# Substitution by substitution: an antibody Fv against a STAS domain protein

The starting design is an antibody Fv whose heavy chain (HC) and light chain (LC) sit across loops and neighbouring helices of a STAS domain-containing protein from Pseudomonadota.

Target sequence: MQTLTIEDELTIFTAADQKPHLLAFLNSADDLEINLSKVEEMDTAGLQLLILIKREAAQADKKLRFVMHSKVVLEILELANLTTAFGDQVILAHNEE

Starting design: VH: QVQLQESGPGLVKPSETLSLTCTVSGFNIGDHSHHWVRQAPGKGLEWLGVIDFLGITQYNTPFTSRLTISVDTSKNQFSLKLSSVTAADTAVYYCARMGNYVIDHWGQGTLVTVSS VL: EIVLTQSPDFQSVTPKEKVTITCRASQSVGTSLHWYQQKPDQSPKLLIKHASTLHSGIPSRFSGSGSGTDFTLTINSLEAEDAATYYCQQNRRSQLTFGQGTKLEIK

The predicted pose of the binder on its target:
């Protein structure tokens, strides 16, 4: 299993530059984990990037999960009604609710 | 070489729609987010909005009701439409590219005058 | 909305002086603060990215510092060609704003 931690922000200003790194990460193993504990800001563009990566992982028969959701990530997933799709094993970041 | 070039009418009548196109070259338009910024004569820079590689837009709040940004990847172009213009919309309009989380390339700018 | 306030608005400077321009953000922007130079009748040009990283091709007399809310652009030993308007810009929290600008003129 390989783990990638997303740093800082997942926004309309960062998503295009993050996309190739996330796609390359999908090729690193068959069992993959993306840690969201350090995501401090997220908008609709950031959410759409995560949806894209989850879809690409499924098409490549990779097992991908998202863990350690920060408060801002949980809030946008809740507003978009996607908590179940991305949070089957939601583990809160240290020192968060 | 990375290049961006604005084009469109330099004169627009009040209440009409300002329409500009940015043509890009030297990079894949779909690998970046793209911005419109304007500058009224003698004034500072004002961000209008952005369109990303998925076609998602974000607009500066005062413009949300009047502004449309769009992209045509087959033509290497993205566009600006600003409806219901007034003299306050007279400005130099710049298109720009974002790379490495910062606007790193700007077009030359085009002056648009709103006048009867 | 994150407001960026630059100081000073205008400064008349002598060549070879050290010049300091400040930018204060109304709330923290981390290091998502950038500096642009705009000469008369030209497009803005990126100088400093991510608060302190010199953009490729920019002379080493330019430097940036700061994080959070207080940022500084420094020009060591000003040259005549540095007469321009300088803008700070932030792109945190899905909004992009510029400072009001600082105009430098040569005495």
């Amino acid at each position: 299993m390989q783990t990638l931690t997303i740093e800082d922000e997942l926004t309309i200003f960062t998503a295009a530059d993050q996309k190739p790194h996330l796609l390359a990460f999908l090729n690193s193993a068959d069992d993959l984990e993306i840690n969201l504990s350090k995501v401090e800001e997220m908008d609709t563009a950031g959410l759409q990037l995560l949806i894209l990566i989850k879809r690409e992982a499924a098409q490549a028969d990779k097992k991908l999960r998202f863990v350690m959701h920060s408060k801002v990530v949980l809030e946008i997933l809740e507003l978009a009604n996607l908590t179940t799709a991305f949070g089957d094993q939601v583990i809160l970041a240290h020192n968060e609710e | 070489q990375v290049q961006l070039q604005e084009s469109g009418p330099g004169l627009v009548k009040p209440s009409e729609t300002l329409s500009l196109t940015c043509t890009v070259s030297g990079f894949n338009i779909g690998d970046h987010s793209h911005h419109w910024v304007r500058q009224a004569p003698g004034k500072g820079l004002e961000w209008l909005g952005v369109i990303d590689f998925l076609g998602i837009t974000q607009y500066n709040t005062p413009f949300t009701s009047r502004l449309t940004i769009s992209v045509d990847t087959s033509k290497n172009q993205f566009s600006l439409k600003l409806s219901s213009v007034t003299a306050a919309d007279t400005a130099v309009y710049y298109c720009a590219r974002m790379g490495n989380y910062v606007i790193d390339h700007w077009g030359q700018g085009t002056l648009v005058t709103v006048s009867s | 909305e994150i407001v960026l306030t630059q100081s000073p608005d205008f400064q008349s400077v002598t060549p070879k002086e050290k010049v300091t321009i400040t930018c204060r953000a109304s709330q923290s922007v981390g290091t998502s603060l950038h500096w642009y130079q705009q000469k008369p009748d030209q497009s803005p040009k990126l100088l400093i990215k991510h608060a302190s990283t010199l953009h490729s091709g920019i002379p080493s007399r330019f430097s940036g510092s700061g994080s959070g809310t207080d940022f500084t652009l420094t020009i060591n030993s000003l040259e005549a060609e540095d007469a321009a308007t300088y803008y700070c810009q932030q792109n945190r929290r899905s909004q992009l704003t510029f400072g009001q600008g600082t105009k430098l003129e040569i005495k």

All structures here are predicted, and every effect on binding is judged from a computed interface rather than measured. Numbering runs sequentially along each chain, not by an antibody scheme. Binder residues carry HC or LC, and unprefixed residues belong to the target.

The target's F13 is surrounded by HC H35, HC W47, HC M98, LC N91 and LC L96, while I12 rests against HC V50 and HC D52. Further along CDR-H2, HC F53 covers A15, A16 and K19, and HC L54 and HC I56 reach Q48. CDR-H3 hydrogen-bonds through its backbone to D17. In CDR-L3, LC R92 and LC R93 face an acidic patch made of D8, E9, E40 and E41.

Each variant is built on and compared with the template, the best design so far.

## HC G99L/Y101W

With HC G99L/Y101W in CDR-H3, the modelled interface deteriorates sharply. In the template, HC G99 grazes D17, and HC Y101 lies against T14 and D17, bonding to the latter through its backbone. The variant cannot be placed reliably. Added bulk or lost glycine flexibility may disturb the loop, but neither substitution can be singled out.

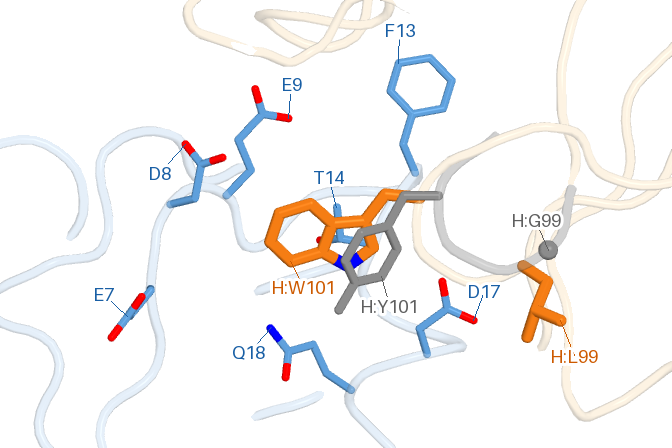
HC G99L/Y101W near F13, T14 and D17, with old side chains gray, new ones orange and target residues blue. The close-ups each come from a single predicted structure, whose polar contacts are dashed; some don't hold up in repeat predictions, and the text doesn't count them.

## LC S94Y

LC S94Y is expected to hurt. The small CDR-L3 serine sits against D43 and hydrogen-bonds to it, whereas the tyrosine variant has no dependable pose. Tyrosine keeps a hydroxyl, but probably carries it too far out for the same bond.

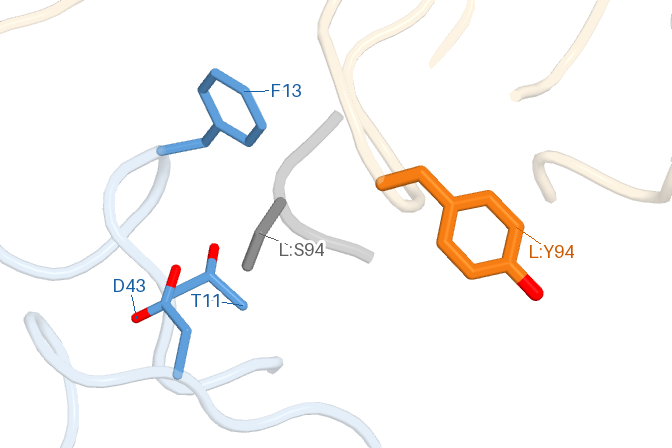
LC S94Y beside T11, F13 and D43.

## HC Q58F and LC R93N

The modelled interface improves with HC Q58F and LC R93N, and this variant becomes the template. HC Q58 only brushes I12, while phenylalanine settles against I12 and D43, and HC I56 now meets I12 too. LC N93 gives up the arginine's salt bridge to E41 and backbone bond to E9. Better burial of the hydrophobic I12 plausibly outweighs those losses, though the substitutions are not tested separately.

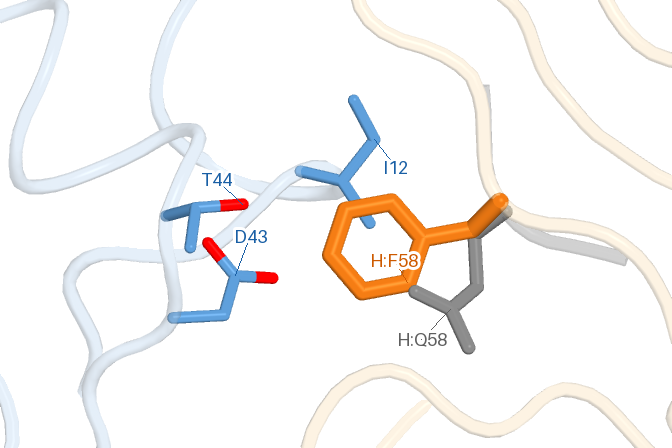
HC Q58F with I12, D43 and T44.

## HC S33D

HC S33D is expected to hurt badly. The CDR-H1 serine makes glancing contact with I12 and A16, and with aspartate no trustworthy pose emerges. A likely reason is the cost of burying a charge beside nonpolar side chains.

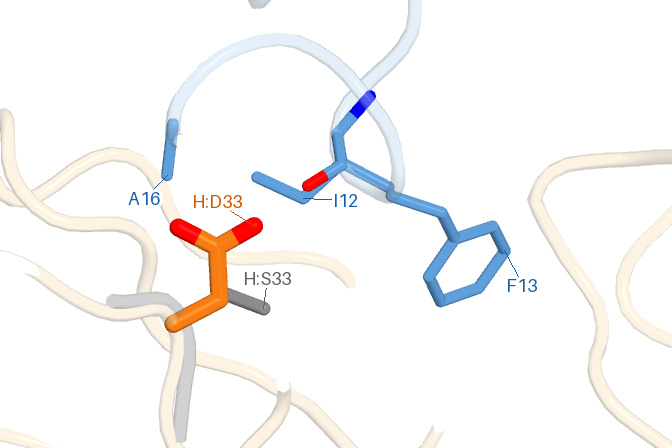
HC S33D laid onto the template's pose, near I12, F13 and A16.

## HC F58R

Under HC F58R, the modelled interface deteriorates. Arginine still reaches I12, but the contact with D43 disappears, as does that between HC I56 and I12. No salt bridge to D43 forms, so a nearby acid is no guarantee that a positive charge will outdo an aromatic ring.

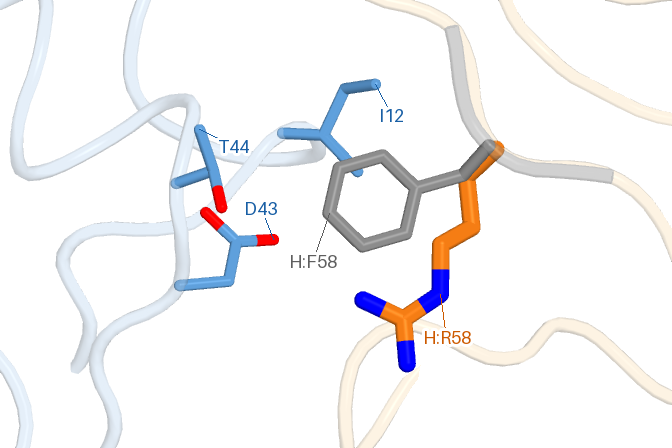
HC F58R alongside I12, D43 and T44.

## LC S32K/R92L

LC S32K/R92L leaves the modelled interface about level, so the template stays. Lysine replaces a hydrogen bond to E9 with salt bridges to D8 and E9, while leucine forfeits the arginine's bridges to E9 and E40. Elsewhere, HC G30 and HC D31 engage K19, as HC F53 and HC L54 lose packing. Moving the positive charge from CDR-L3 to CDR-L1 looks like an even trade.

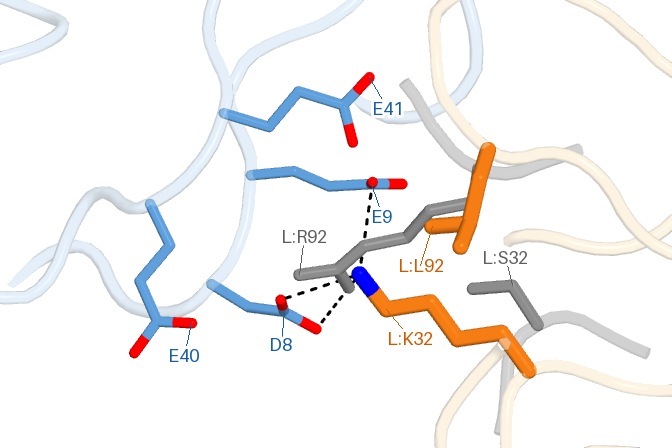
LC S32K/R92L with D8, E9, E40 and E41.

## HC I56Y/F58H

The pair HC I56Y/F58H is expected to hurt. Tyrosine gains a hydrogen bond to Q48 but loses the isoleucine's hold on I12 and A45. Histidine keeps I12 and lets go of D43. This stretch of CDR-H2 seems to benefit more from nonpolar coverage than from an added polar bond.

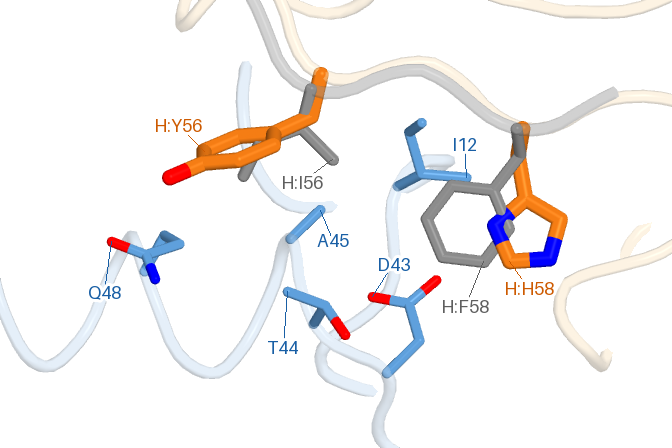
HC I56Y/F58H near I12, D43, A45 and Q48.

## HC N100G

HC N100G is expected to help and is carried forward. Asparagine and glycine both bond to D17 through the backbone, so the contacts do not explain the gain. Glycine may let CDR-H3 adopt the required shape with less strain.

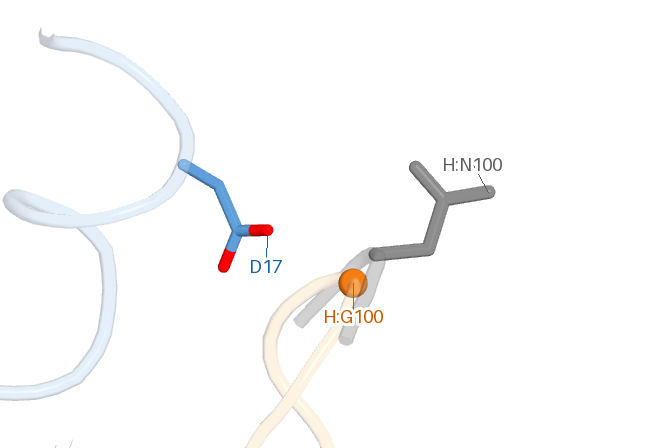
HC N100G next to D17.

## HC G55D and LC L96I

Together, HC G55D and LC L96I are expected to make little difference, and the template is unchanged. HC position 55 has no stable target contact either way, and isoleucine meets F13 as leucine does. LC R92 and LC N93 gain bonds to E41, perhaps offsetting lost light-chain bonds to E9 and the lost contact of HC V50 with F13.

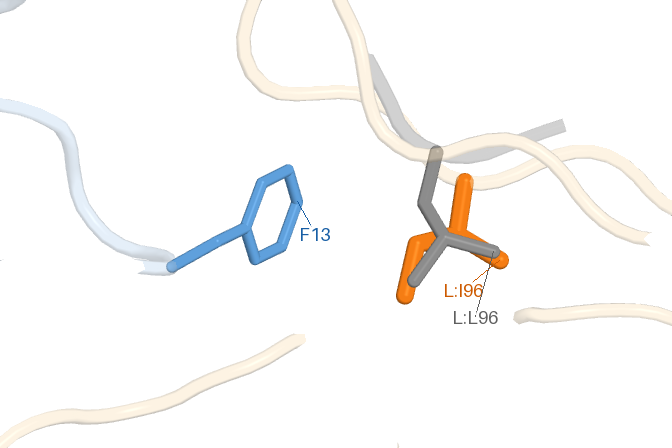
LC L96I beside F13.

## HC G100P and LC H55Q/N91Q/N93K

The modelled interface deteriorates severely when HC G100P joins LC H55Q/N91Q/N93K. Proline has no amide hydrogen to donate, and the backbone bond to D17 vanishes. HC Y101 also loses its contact with D8. LC Q55 stays off the target, LC Q91 maintains contact with F13, and LC K93 adds a backbone bond to E41. Proline is the natural suspect, although it is not tested alone.

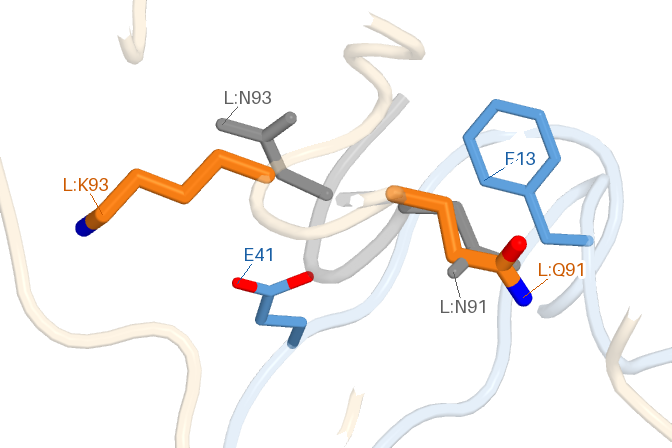
LC N91Q/N93K with F13 and E41.

## HC N28S/G55D and LC N91Q/L96I

Combining HC N28S/G55D with LC N91Q/L96I improves the modelled interface, and all four enter the template. Neither HC position touches the target consistently, and both LC positions continue to line F13. LC R92 and LC N93 gain bonds to E41, while HC V50 leaves F13 and HC Y101 leaves D8.

HC G55D with LC L96I is neutral despite the same E41 bonds, so the gain appears to need HC N28S, LC N91Q or both. The longer glutamine may fit F13 more closely.

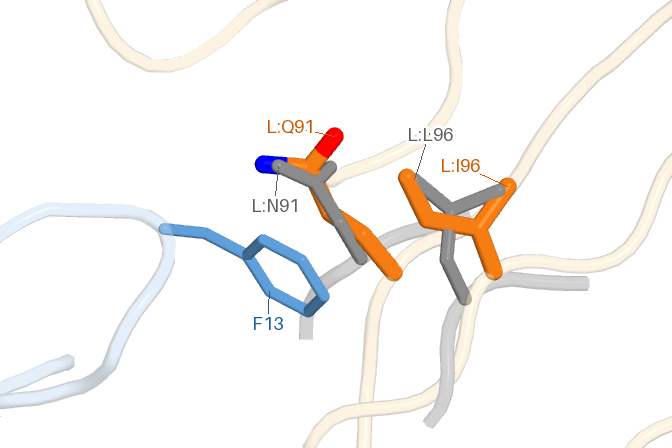
LC N91Q/L96I around F13.

## LC N93R

Restoring arginine with LC N93R is expected neither to help nor to hurt, and the template keeps asparagine. Both residues bond to E41 through the backbone, which may be why the extra charge brings no benefit.

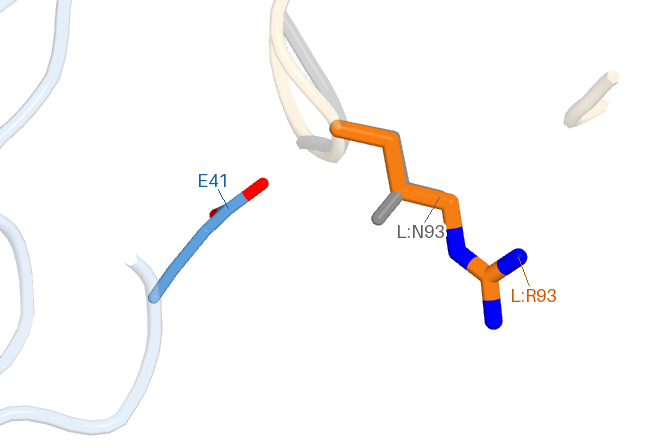
LC N93R next to E41.

## HC H32Y and LC N93K

The modelled interface holds steady with HC H32Y and LC N93K, and neither is adopted. Tyrosine, like histidine, only skims A16. Lysine preserves the backbone bond to E41, again suggesting that a positive charge here adds little.

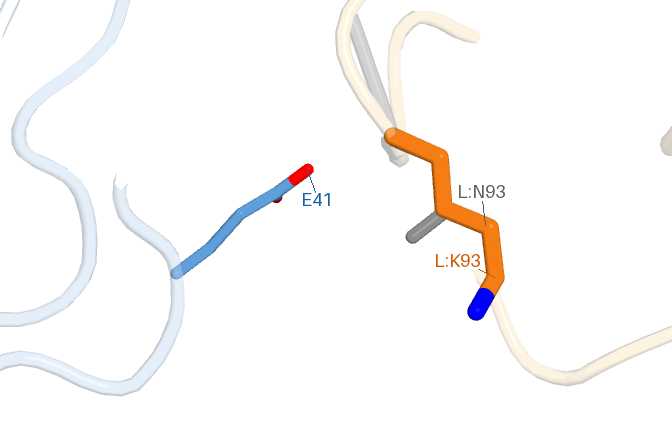
LC N93K beside E41.

## HC H35I

HC H35I is expected to hurt. Histidine lies against F13, whereas isoleucine makes no lasting target contact. HC V50 picks up F13, and hydrogen bonds appear from HC S33 to the I12 backbone and from HC Y101 to Q18. These apparently cannot replace a flat ring in the pocket wall.

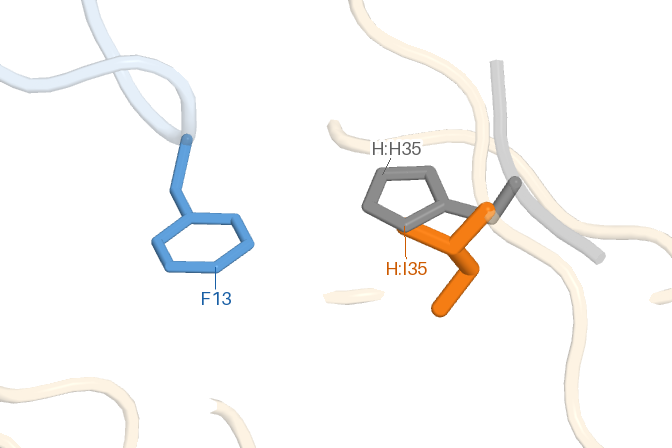
HC H35I near F13.

## HC H32Y and LC Q91N

With HC H32Y and LC Q91N, the modelled interface deteriorates. The contacts offer no clear reason: the light touch on A16 and the packing against F13 persist, and LC S94 even gains packing with D43. Since HC H32Y is tolerated alongside LC N93K, shortening LC Q91 is the likelier cause.

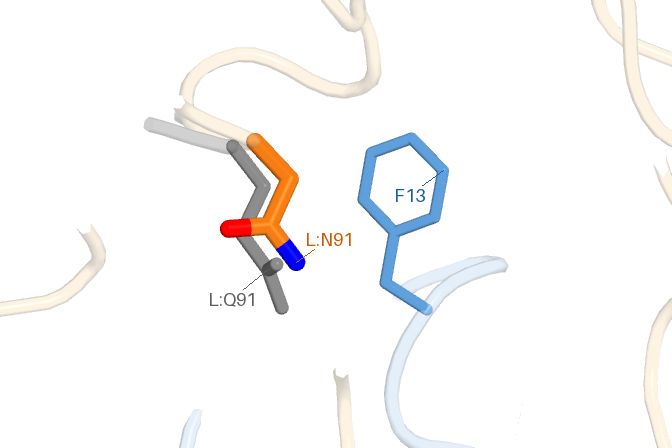
LC Q91N alongside F13.

## HC L54I/F58L and LC S32N/Q91G

HC L54I/F58L with LC S32N/Q91G is expected to hurt greatly. HC I54 retains Q48 and LC N32 retains the hydrogen bond to E9. However, HC L58 loses D43, and LC G91 scarcely reaches F13. Opening the F13 pocket while removing an aromatic ring beside I12 could account for the drop, despite added contacts from HC I56 and LC R92.

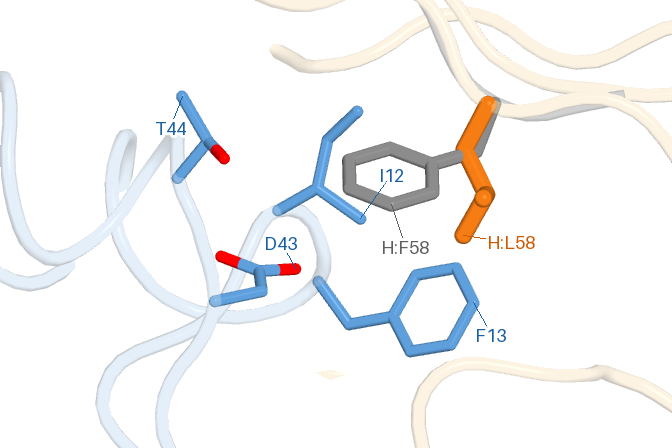
HC F58L with I12, F13, D43 and T44.

## HC L54F and LC S32N/Q91M/N93G

A large deterioration of the modelled interface follows HC L54F with LC S32N/Q91M/N93G. Phenylalanine extends from Q48 to L49 and L52, and methionine still meets F13. LC N32 loses the hydrogen bond to E9, while the backbone bond at LC position 93 shifts from E41 to E9. No single cause stands out, but wider hydrophobic contact does not ensure a better prediction.

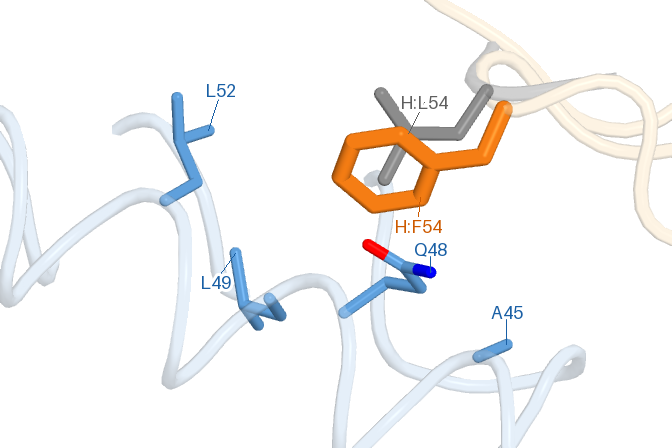
HC L54F near A45, Q48, L49 and L52.

## HC F53E

HC F53E is expected to hurt. Phenylalanine covers A15, A16 and K19, while glutamate merely grazes A16 and K19 and forms no salt bridge. HC Y101 regains D8, but LC R92 loses its bridge to E9. The alanines and the lysine's hydrocarbon stem seem to act as a nonpolar surface.

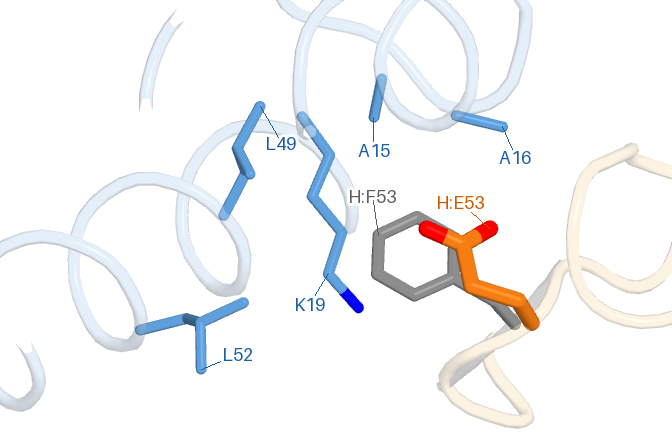
HC F53E beside A15, A16 and K19.

## The design with HC N28S/G55D/Q58F/N100G and LC N91Q/R93N/L96I

The last template is the best design overall. Its modelled interface is greatly improved over the start, and is predicted with moderate confidence.

Final design: VH: QVQLQESGPGLVKPSETLSLTCTVSGFSIGDHSHHWVRQAPGKGLEWLGVIDFLDITFYNTPFTSRLTISVDTSKNQFSLKLSSVTAADTAVYYCARMGGYVIDHWGQGTLVTVSS VL: EIVLTQSPDFQSVTPKEKVTITCRASQSVGTSLHWYQQKPDQSPKLLIKHASTLHSGIPSRFSGSGSGTDFTLTINSLEAEDAATYYCQQQRNSQITFGQGTKLEIK

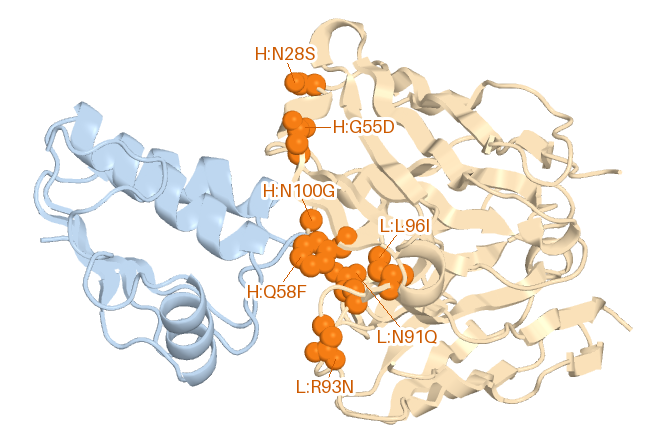
The whole final complex, with the target pale blue, the binder pale orange and side chains that differ from the start as orange spheres.

## What this target wants from a binder

The predictions favor enclosing the target's I12 and F13. Around F13, they support HC H35, HC W47, HC M98, an aliphatic residue at LC 96 and, in the final setting, glutamine at LC 91. Around I12, they prefer nonpolar HC I56 and aromatic HC F58 beside HC V50 and HC D52. The hydrophobic ring of HC F53 suits the adjoining helix.

At the polar rim, the models favor glycine at HC 100, with the CDR-H3 backbone free to bond to D17, and a small hydrogen-bonding residue at LC 94 for D43. LC R92 supplies positive charge to the acidic patch, a role that lysine at LC 32 appears able to take over. LC 93 accepts asparagine, arginine or lysine.

The predictions argue against acids at HC 33 and HC 53, arginine at HC 58, isoleucine at HC 35 and tyrosine at LC 94. With less certainty, because the evidence comes from combined substitutions, they also discourage proline or extra bulk in CDR-H3 and glycine at LC 91.